Minibinder design against a VHS domain-containing protein from Mesangiospermae

Target sequence: MNPLMNWGNKQAKDVVKAVKKRLQNKNPRVQFLALTLLETMIKNCGDFVHFQVVDREVLHDMVKIVRKSTDMQVRDKILVLLDSWQEAFGGPGGKYPQYYHAYAELKVRLEVLHASNIC

Starting binder sequence: SSLEIVEQIKDIFEVINELDKASDDDKEERERLKEEIVEKFEDLFEEVSKVAKSEEDLEEFVEVARELINVLDDKEANELAKIKLLKAALKILN

The two are predicted to dock like this:
Amino acid sequence: MNPLMNWGNKQAKDVVKAVKKRLQNKNPRVQFLALTLLETMIKNCGDFVHFQVVDREVLHDMVKIVRKSTDMQVRDKILVLLDSWQEAFGGPGGKYPQYYHAYAELKVRLEVLHASNIC
Amino acid sequence: SSLEIVEQIKDIFEVINELDKASDDDKEERERLKEEIVEKFEDLFEEVSKVAKSEEDLEEFVEVARELINVLDDKEANELAKIKLLKAALKILN
């Protein structure tokens, strides 16, 4: 493994860890900022960031927020991001199937909850 | 204000992506995109200076931004420099 790749992995680890901490903050404005940063990182920083996002359970945290949060902007942002990422990176034979699994879990769960909760 | 800074960084990265896609032989387009990137960084520095609580963090952000500008023609290097810029931005946004 070359030294430049090791350096890049360390920088991505630090950034993703910092973003994950902000995403765990219950303030929806902090969460929305974290999601915007995450979107920017995923679009622009290559496999270094993808690996850290899927490895550090950031997707799991996003799923938990959609299930528990009442903030519509945060929930909608997460759903838009996961839909975009599963399409771009997570399809059959895709390098990062974890994106599809996170999106699919939410889509199925929201449909089940909607169908079973008529109120 | 913090969201505005992140959106400006996103806009800068979008122009860098256009530069990465531009033909190496289209020197006029590449220079136009580089000028746009520098102009957007100047606007970003104005916003960051309003938010930064530490002169040291601001100086680090400016230094990292210069590193990114210096490697715009090298896609692998600019990807790594983008990560470094986001790390420096996170120090300021807190």

All structures and binding outcomes here are computed predictions, with no experimental measurements behind them.

Trial 1. F13L: a worse binder, by prediction. In the starting design, F13 on binder helix 1 rests against the target's T40 and N44. The leucine variant cannot be placed on the target with confidence, so its contacts are unknown. A shorter, branched side chain may cover this patch less well than the ring. The starting design remains the running best.

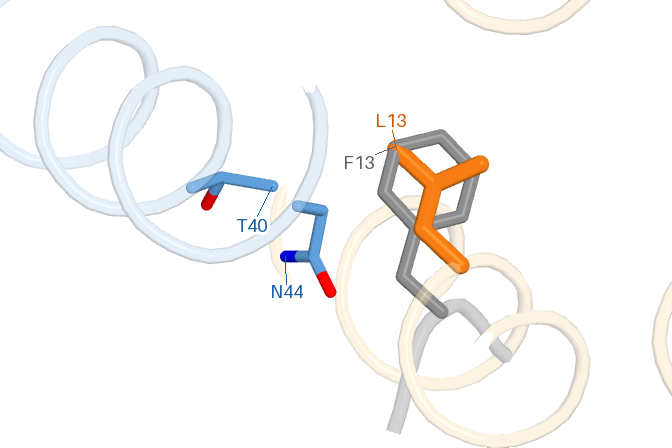
F13L near target T40 and N44, with the old side chain in gray, the new one in orange and target residues in blue. Throughout, dashed lines are the polar contacts of just the one model drawn; the discussion ignores those that don't recur across predictions.

Trial 2. K10Q+E79Q is evaluated for its effect on binding, and the predicted call is neutral. On helix 1, K10 gives up its salt bridge to target E39 for a glutamine that only grazes the surface. On helix 4, E79 skims the target's N44 and G46, whereas Q79 settles against C45. Either the salt bridge matters little or the two changes offset each other. Neither is kept.

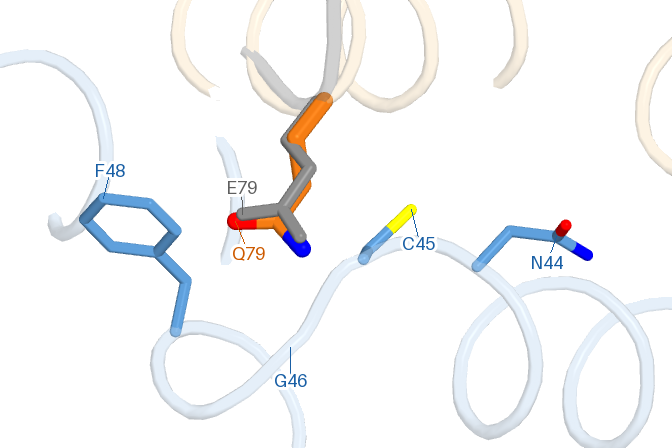
E79Q with target N44, C45, G46 and F48.

Trial 3. The binder bearing K87N is predicted to engage the target about as tightly as the running best does. K87, on helix 4, hydrogen-bonds to target Q11, lies against D14 and V15, and forms a salt bridge with D14. Asparagine loses D14 but keeps the other two partners and adds hydrogen bonds to their backbone, which may make up for the missing charge. The binder's L3 also picks up target L33. The edit is dropped.

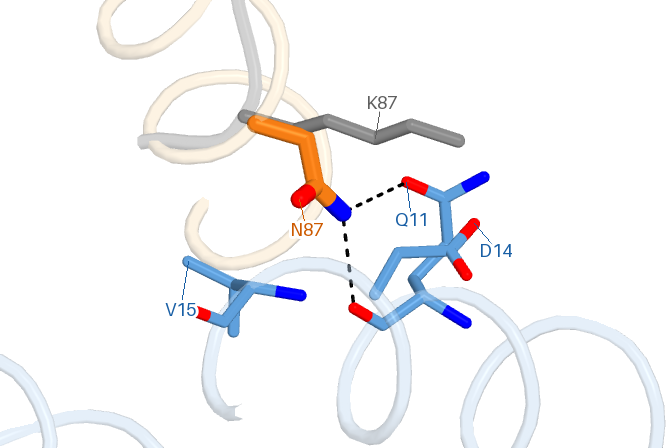
K87N with target Q11, D14 and V15.

Trial 4. With F13L+N17Y, the predicted affinity for the target falls. N17 sits one helical turn from F13 and hydrogen-bonds to target N44, so both edits disturb the same patch. The variant has no reliable pose. Since F13L is unfavorable alone, the tyrosine's own effect is unclear, and both edits are discarded.

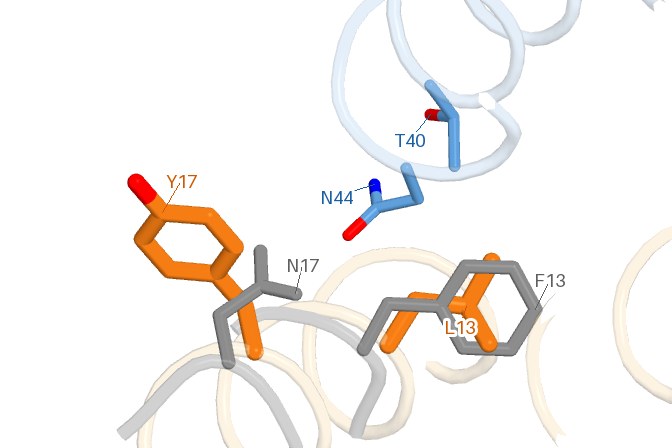
F13L+N17Y with target T40 and N44.

Trial 5. F13Q+L90P: a far worse binder, as modelled. L90, on helix 4, nestles against the target's V15, R22 and L37 and makes a backbone hydrogen bond to R22. Proline lacks a backbone NH and tends to break helices, while glutamine puts a polar group in place of the F13 ring. Either could explain why no trustworthy complex emerges. Neither is kept.

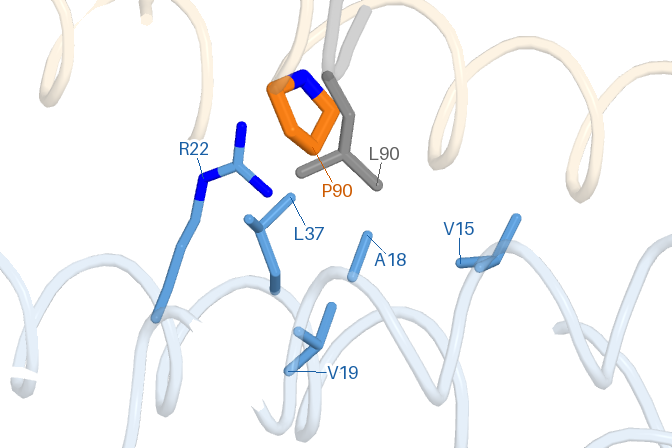
L90P laid onto the earlier design's pose, with target V15, A18, V19, R22 and L37.

Trial 6. The predicted effect of V6T+L90Y on binding is strongly unfavorable. V6, on helix 1, touches the target's L33, T36 and L37. Threonine brings a hydroxyl into that largely nonpolar patch, and tyrosine may be too bulky for the space L90 fills. The variant's placement is uncertain and the two effects cannot be separated. The running best is unchanged.

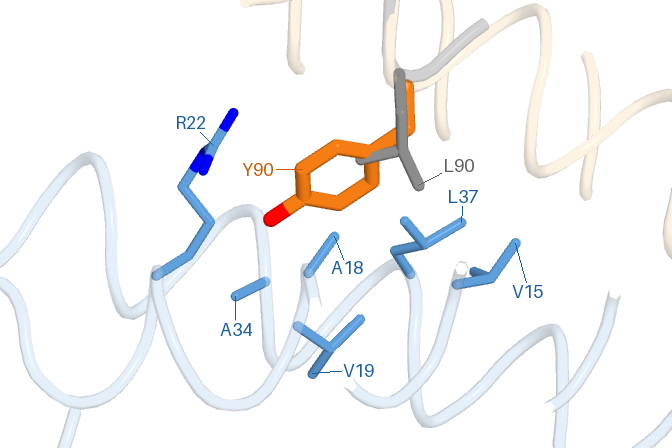
L90Y with target V15, A18, V19, R22, A34 and L37.

Trial 7. The binder bearing L3F is expected to hold the target about as tightly as the running best does. Near the start of helix 1, L3 contacts target F32 and T36, while phenylalanine reaches only F32. Elsewhere, the binder's L90 gains target V19 and its N94 loses a hydrogen bond to target R22. The ring seems tolerated without adding anything, and it is not adopted.

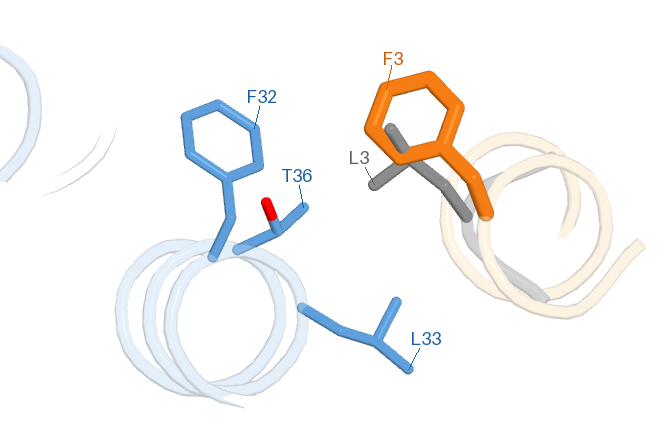
L3F with target F32, L33 and T36.

Trial 8. With V6A+K10R, the computed affinity rises. Of valine's target partners, alanine retains only L37, and R10 loses the salt bridge to target E39, merely brushing T40. The binder's L90 gains target V19, while its I83 loses A12 and its N94 loses the bond to R22. These mostly reduced contacts do not explain the gain, although alanine does suit a helix better than valine. Both edits enter the running best, with the credit unresolved.

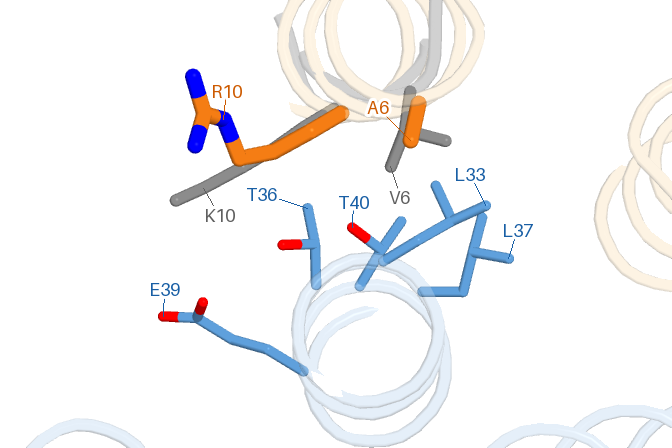
V6A+K10R with target L33, T36, L37, E39 and T40.

Trial 9. L86M: essentially no change in predicted binding. L86, on helix 4, leans on target M41, and the longer methionine also reaches L37. The binder's K82 and I83 regain target N44 and A12, respectively. The extra touches bring no clear benefit, perhaps because a flexible chain fills the space only loosely. Leucine stays.

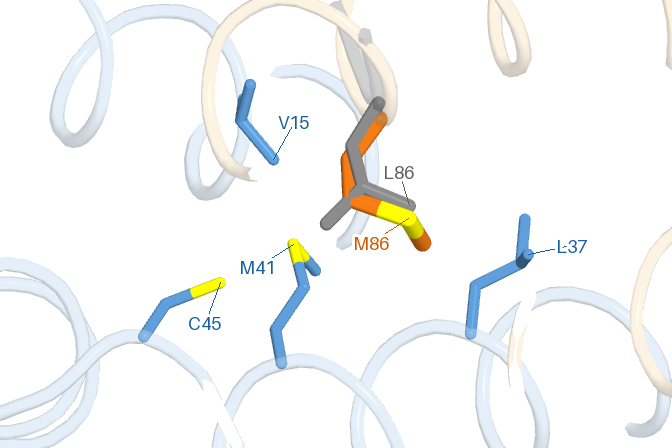
L86M with target V15, L37, M41 and C45.

Trial 10. For E7D+K87R, the computed call on binding is unfavorable. Binder position 7 hardly meets target T36 with either acid. Arginine preserves the Q11 hydrogen bond, D14 salt bridge and V15 contact that K87 makes with the target, but the binder's L3 loses T36 and its L90 loses V19. The larger guanidinium group may shift the fit, or aspartate may weaken helix 1. Neither edit is carried forward.

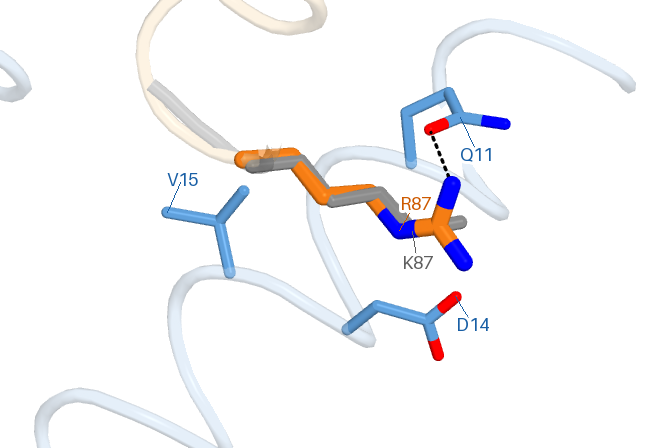
K87R with target Q11, D14 and V15.

Trial 11. The binder bearing I83S+L90F is predicted to engage the target far less tightly than the running best does. I83, on helix 4, lies against the target's Q11, C45 and F48, and L90 against V15, V19, R22 and L37. Serine removes most of one hydrophobic side chain, and phenylalanine may overfill the site of the other. No dependable pose is available to tell these apart, and both edits are dropped.

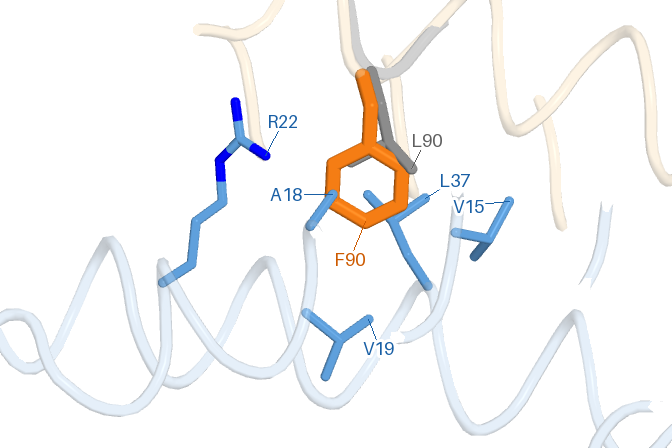
L90F with target V15, A18, V19, R22 and L37.

Trial 12. With L86F, the modelled affinity rises. Leucine contacts only target M41, whereas the ring spans L37, T40, M41 and C45, although the binder's L90 loses target V19. Given the neutral result for methionine, this mostly hydrophobic site appears to reward a broad, rigid side chain more than reach alone. L86F joins the running best.

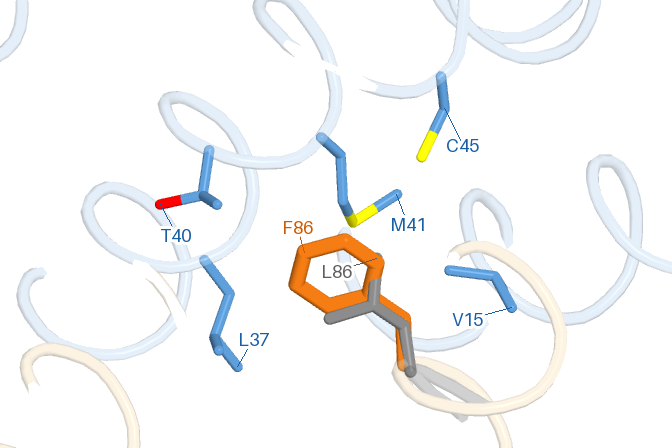
L86F with target V15, L37, T40, M41 and C45.

Trial 13. K87Y: a far worse binder, by prediction. Tyrosine still lies against target D14 and V15 but forms neither the D14 salt bridge nor the Q11 hydrogen bond. The binder's S2 and L93 also lose target L33 and L37, respectively. Uncharged asparagine is tolerated here, so the likely problem is adding bulk while leaving no polar bond to replace those lost. K87 stays.

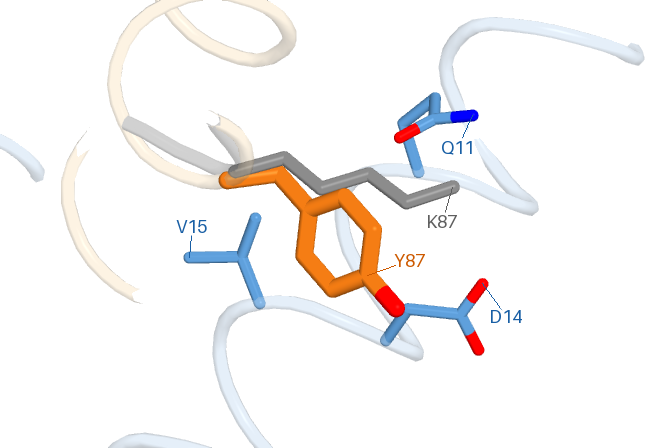
K87Y with target Q11, D14 and V15.

Trial 14. L3M is evaluated for its effect on binding, and the predicted call is favorable. Methionine keeps leucine's contacts with target F32 and T36 and adds L33. Its unbranched chain probably follows this surface better than leucine or the stiff phenylalanine tried earlier. L3M is carried forward.

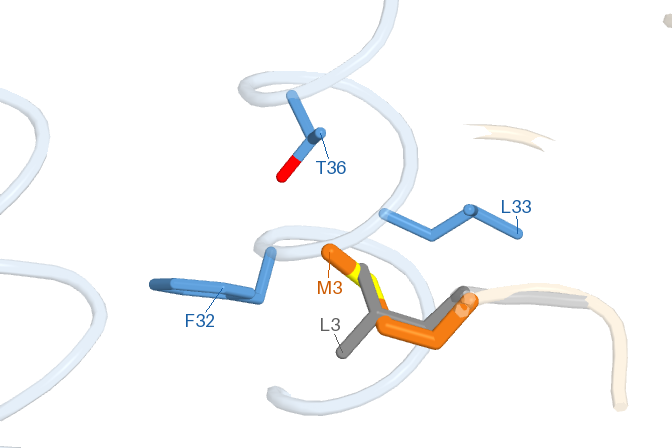
L3M with target F32, L33 and T36.

Trial 15. The binder bearing F13M+K84A is expected to engage the target more tightly than the running best does. M13 retains the ring's contacts with target T40 and N44, perhaps because methionine has a reach that leucine lacks. On helix 4, K84 rests on target W7, which alanine scarcely meets, and L90 loses target V15. The contacts offer no clear reason for the gain, and neither edit can be credited alone. Both enter the running best.

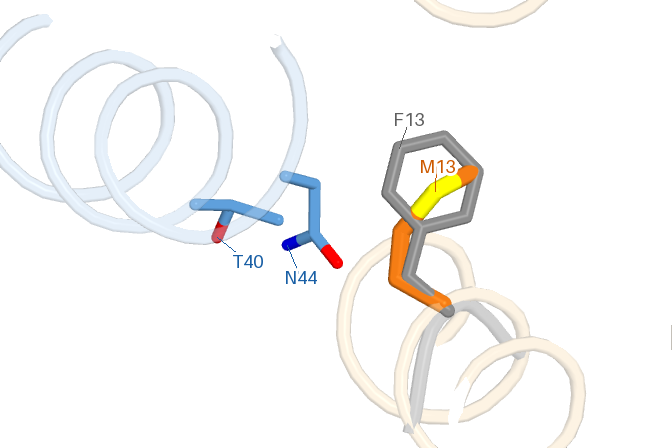
F13M with target T40 and N44.

Trial 16. With K87R alone, the predicted affinity falls. Arginine keeps the salt bridge to target D14 and the contact with V15, but now touches Q11 without hydrogen-bonding to it. The binder's L90 regains target V15. Trial 10 is also unfavorable despite retaining that hydrogen bond, so arginine's size or shape is the more consistent explanation. The edit is dropped.

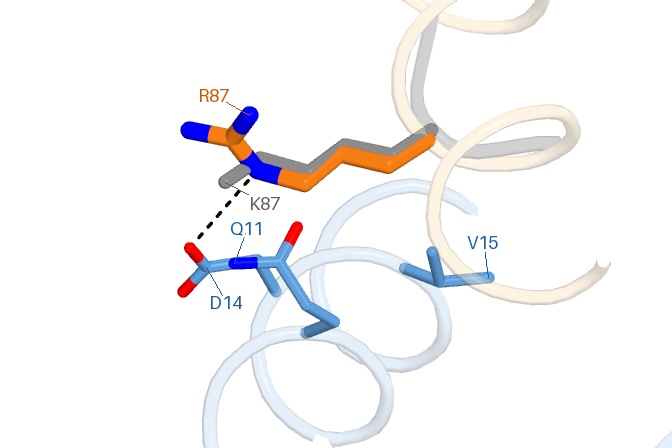
K87R with target Q11, D14 and V15.

Trial 17. E79Q: no real change in modelled binding. In the running best, E79 already sits against target C45, and glutamine does the same, while the binder's F86 loses target L37. Charge seems to matter little at this position. E79 stays.

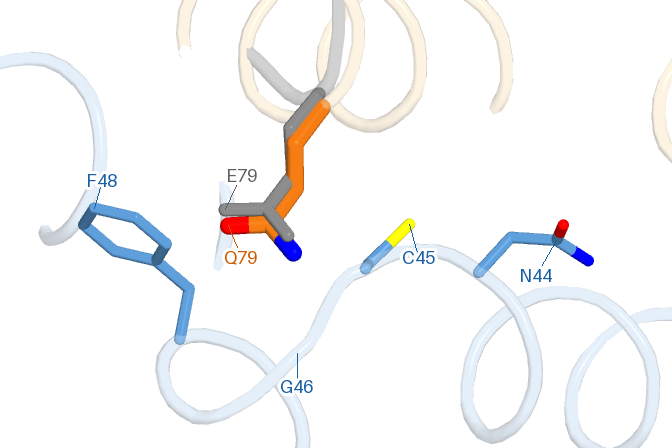
E79Q with target N44, C45, G46 and F48.

The best design overall comes from trial 15 and carries L3M+V6A+K10R+F13M+K84A+L86F. It is predicted to bind far better than the starting design, with a confidently modelled interface.

Final binder sequence: SSMEIAEQIRDIMEVINELDKASDDDKEERERLKEEIVEKFEDLFEEVSKVAKSEEDLEEFVEVARELINVLDDKEANELAKIALFKAALKILN

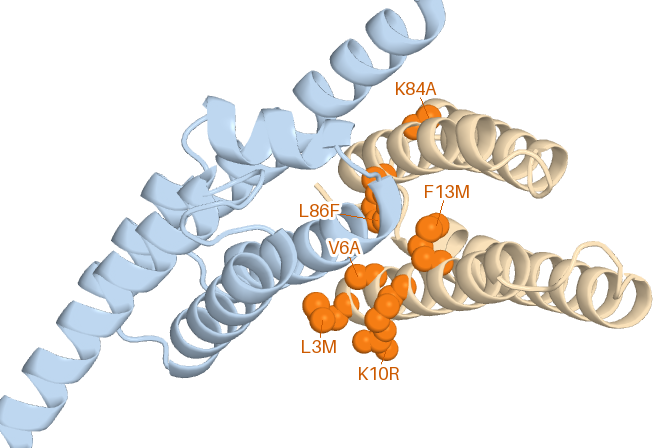
The final complex, with the target in pale blue, the binder in pale orange and side chains that differ from the start as orange spheres.

For this target, the predictions favor hydrophobic packing from binder helices 1 and 4, supported by a few polar bonds. On helix 4, they favor an aromatic ring at 86, covering the target's L37, T40, M41 and C45, and lysine at 87, bonding to target Q11 and D14, with asparagine a tolerated alternative. The best design also retains I83 against the target's Q11, A12, C45 and F48, and L90 against A18, R22 and L37. Its L80 contact with target L4, W7 and F48 is never tested by an edit.

On helix 1, the predictions favor flexible methionine at 3, against the target's F32, L33 and T36. Methionine or phenylalanine suits position 13, over target T40 and N44. The binder's N17 and N94 supply hydrogen bonds to target N44 and R22, respectively. Alanine at 6 and 84, arginine at 10 and methionine at 13 are supported only as parts of paired edits, and the salt bridge to target E39 appears dispensable.

The predictions argue against leucine at binder position 13 and against arginine or tyrosine at 87. Proline or an aromatic ring at 90 is also best avoided: each such variant is predicted to bind far worse, although each carries a second edit that may share the blame.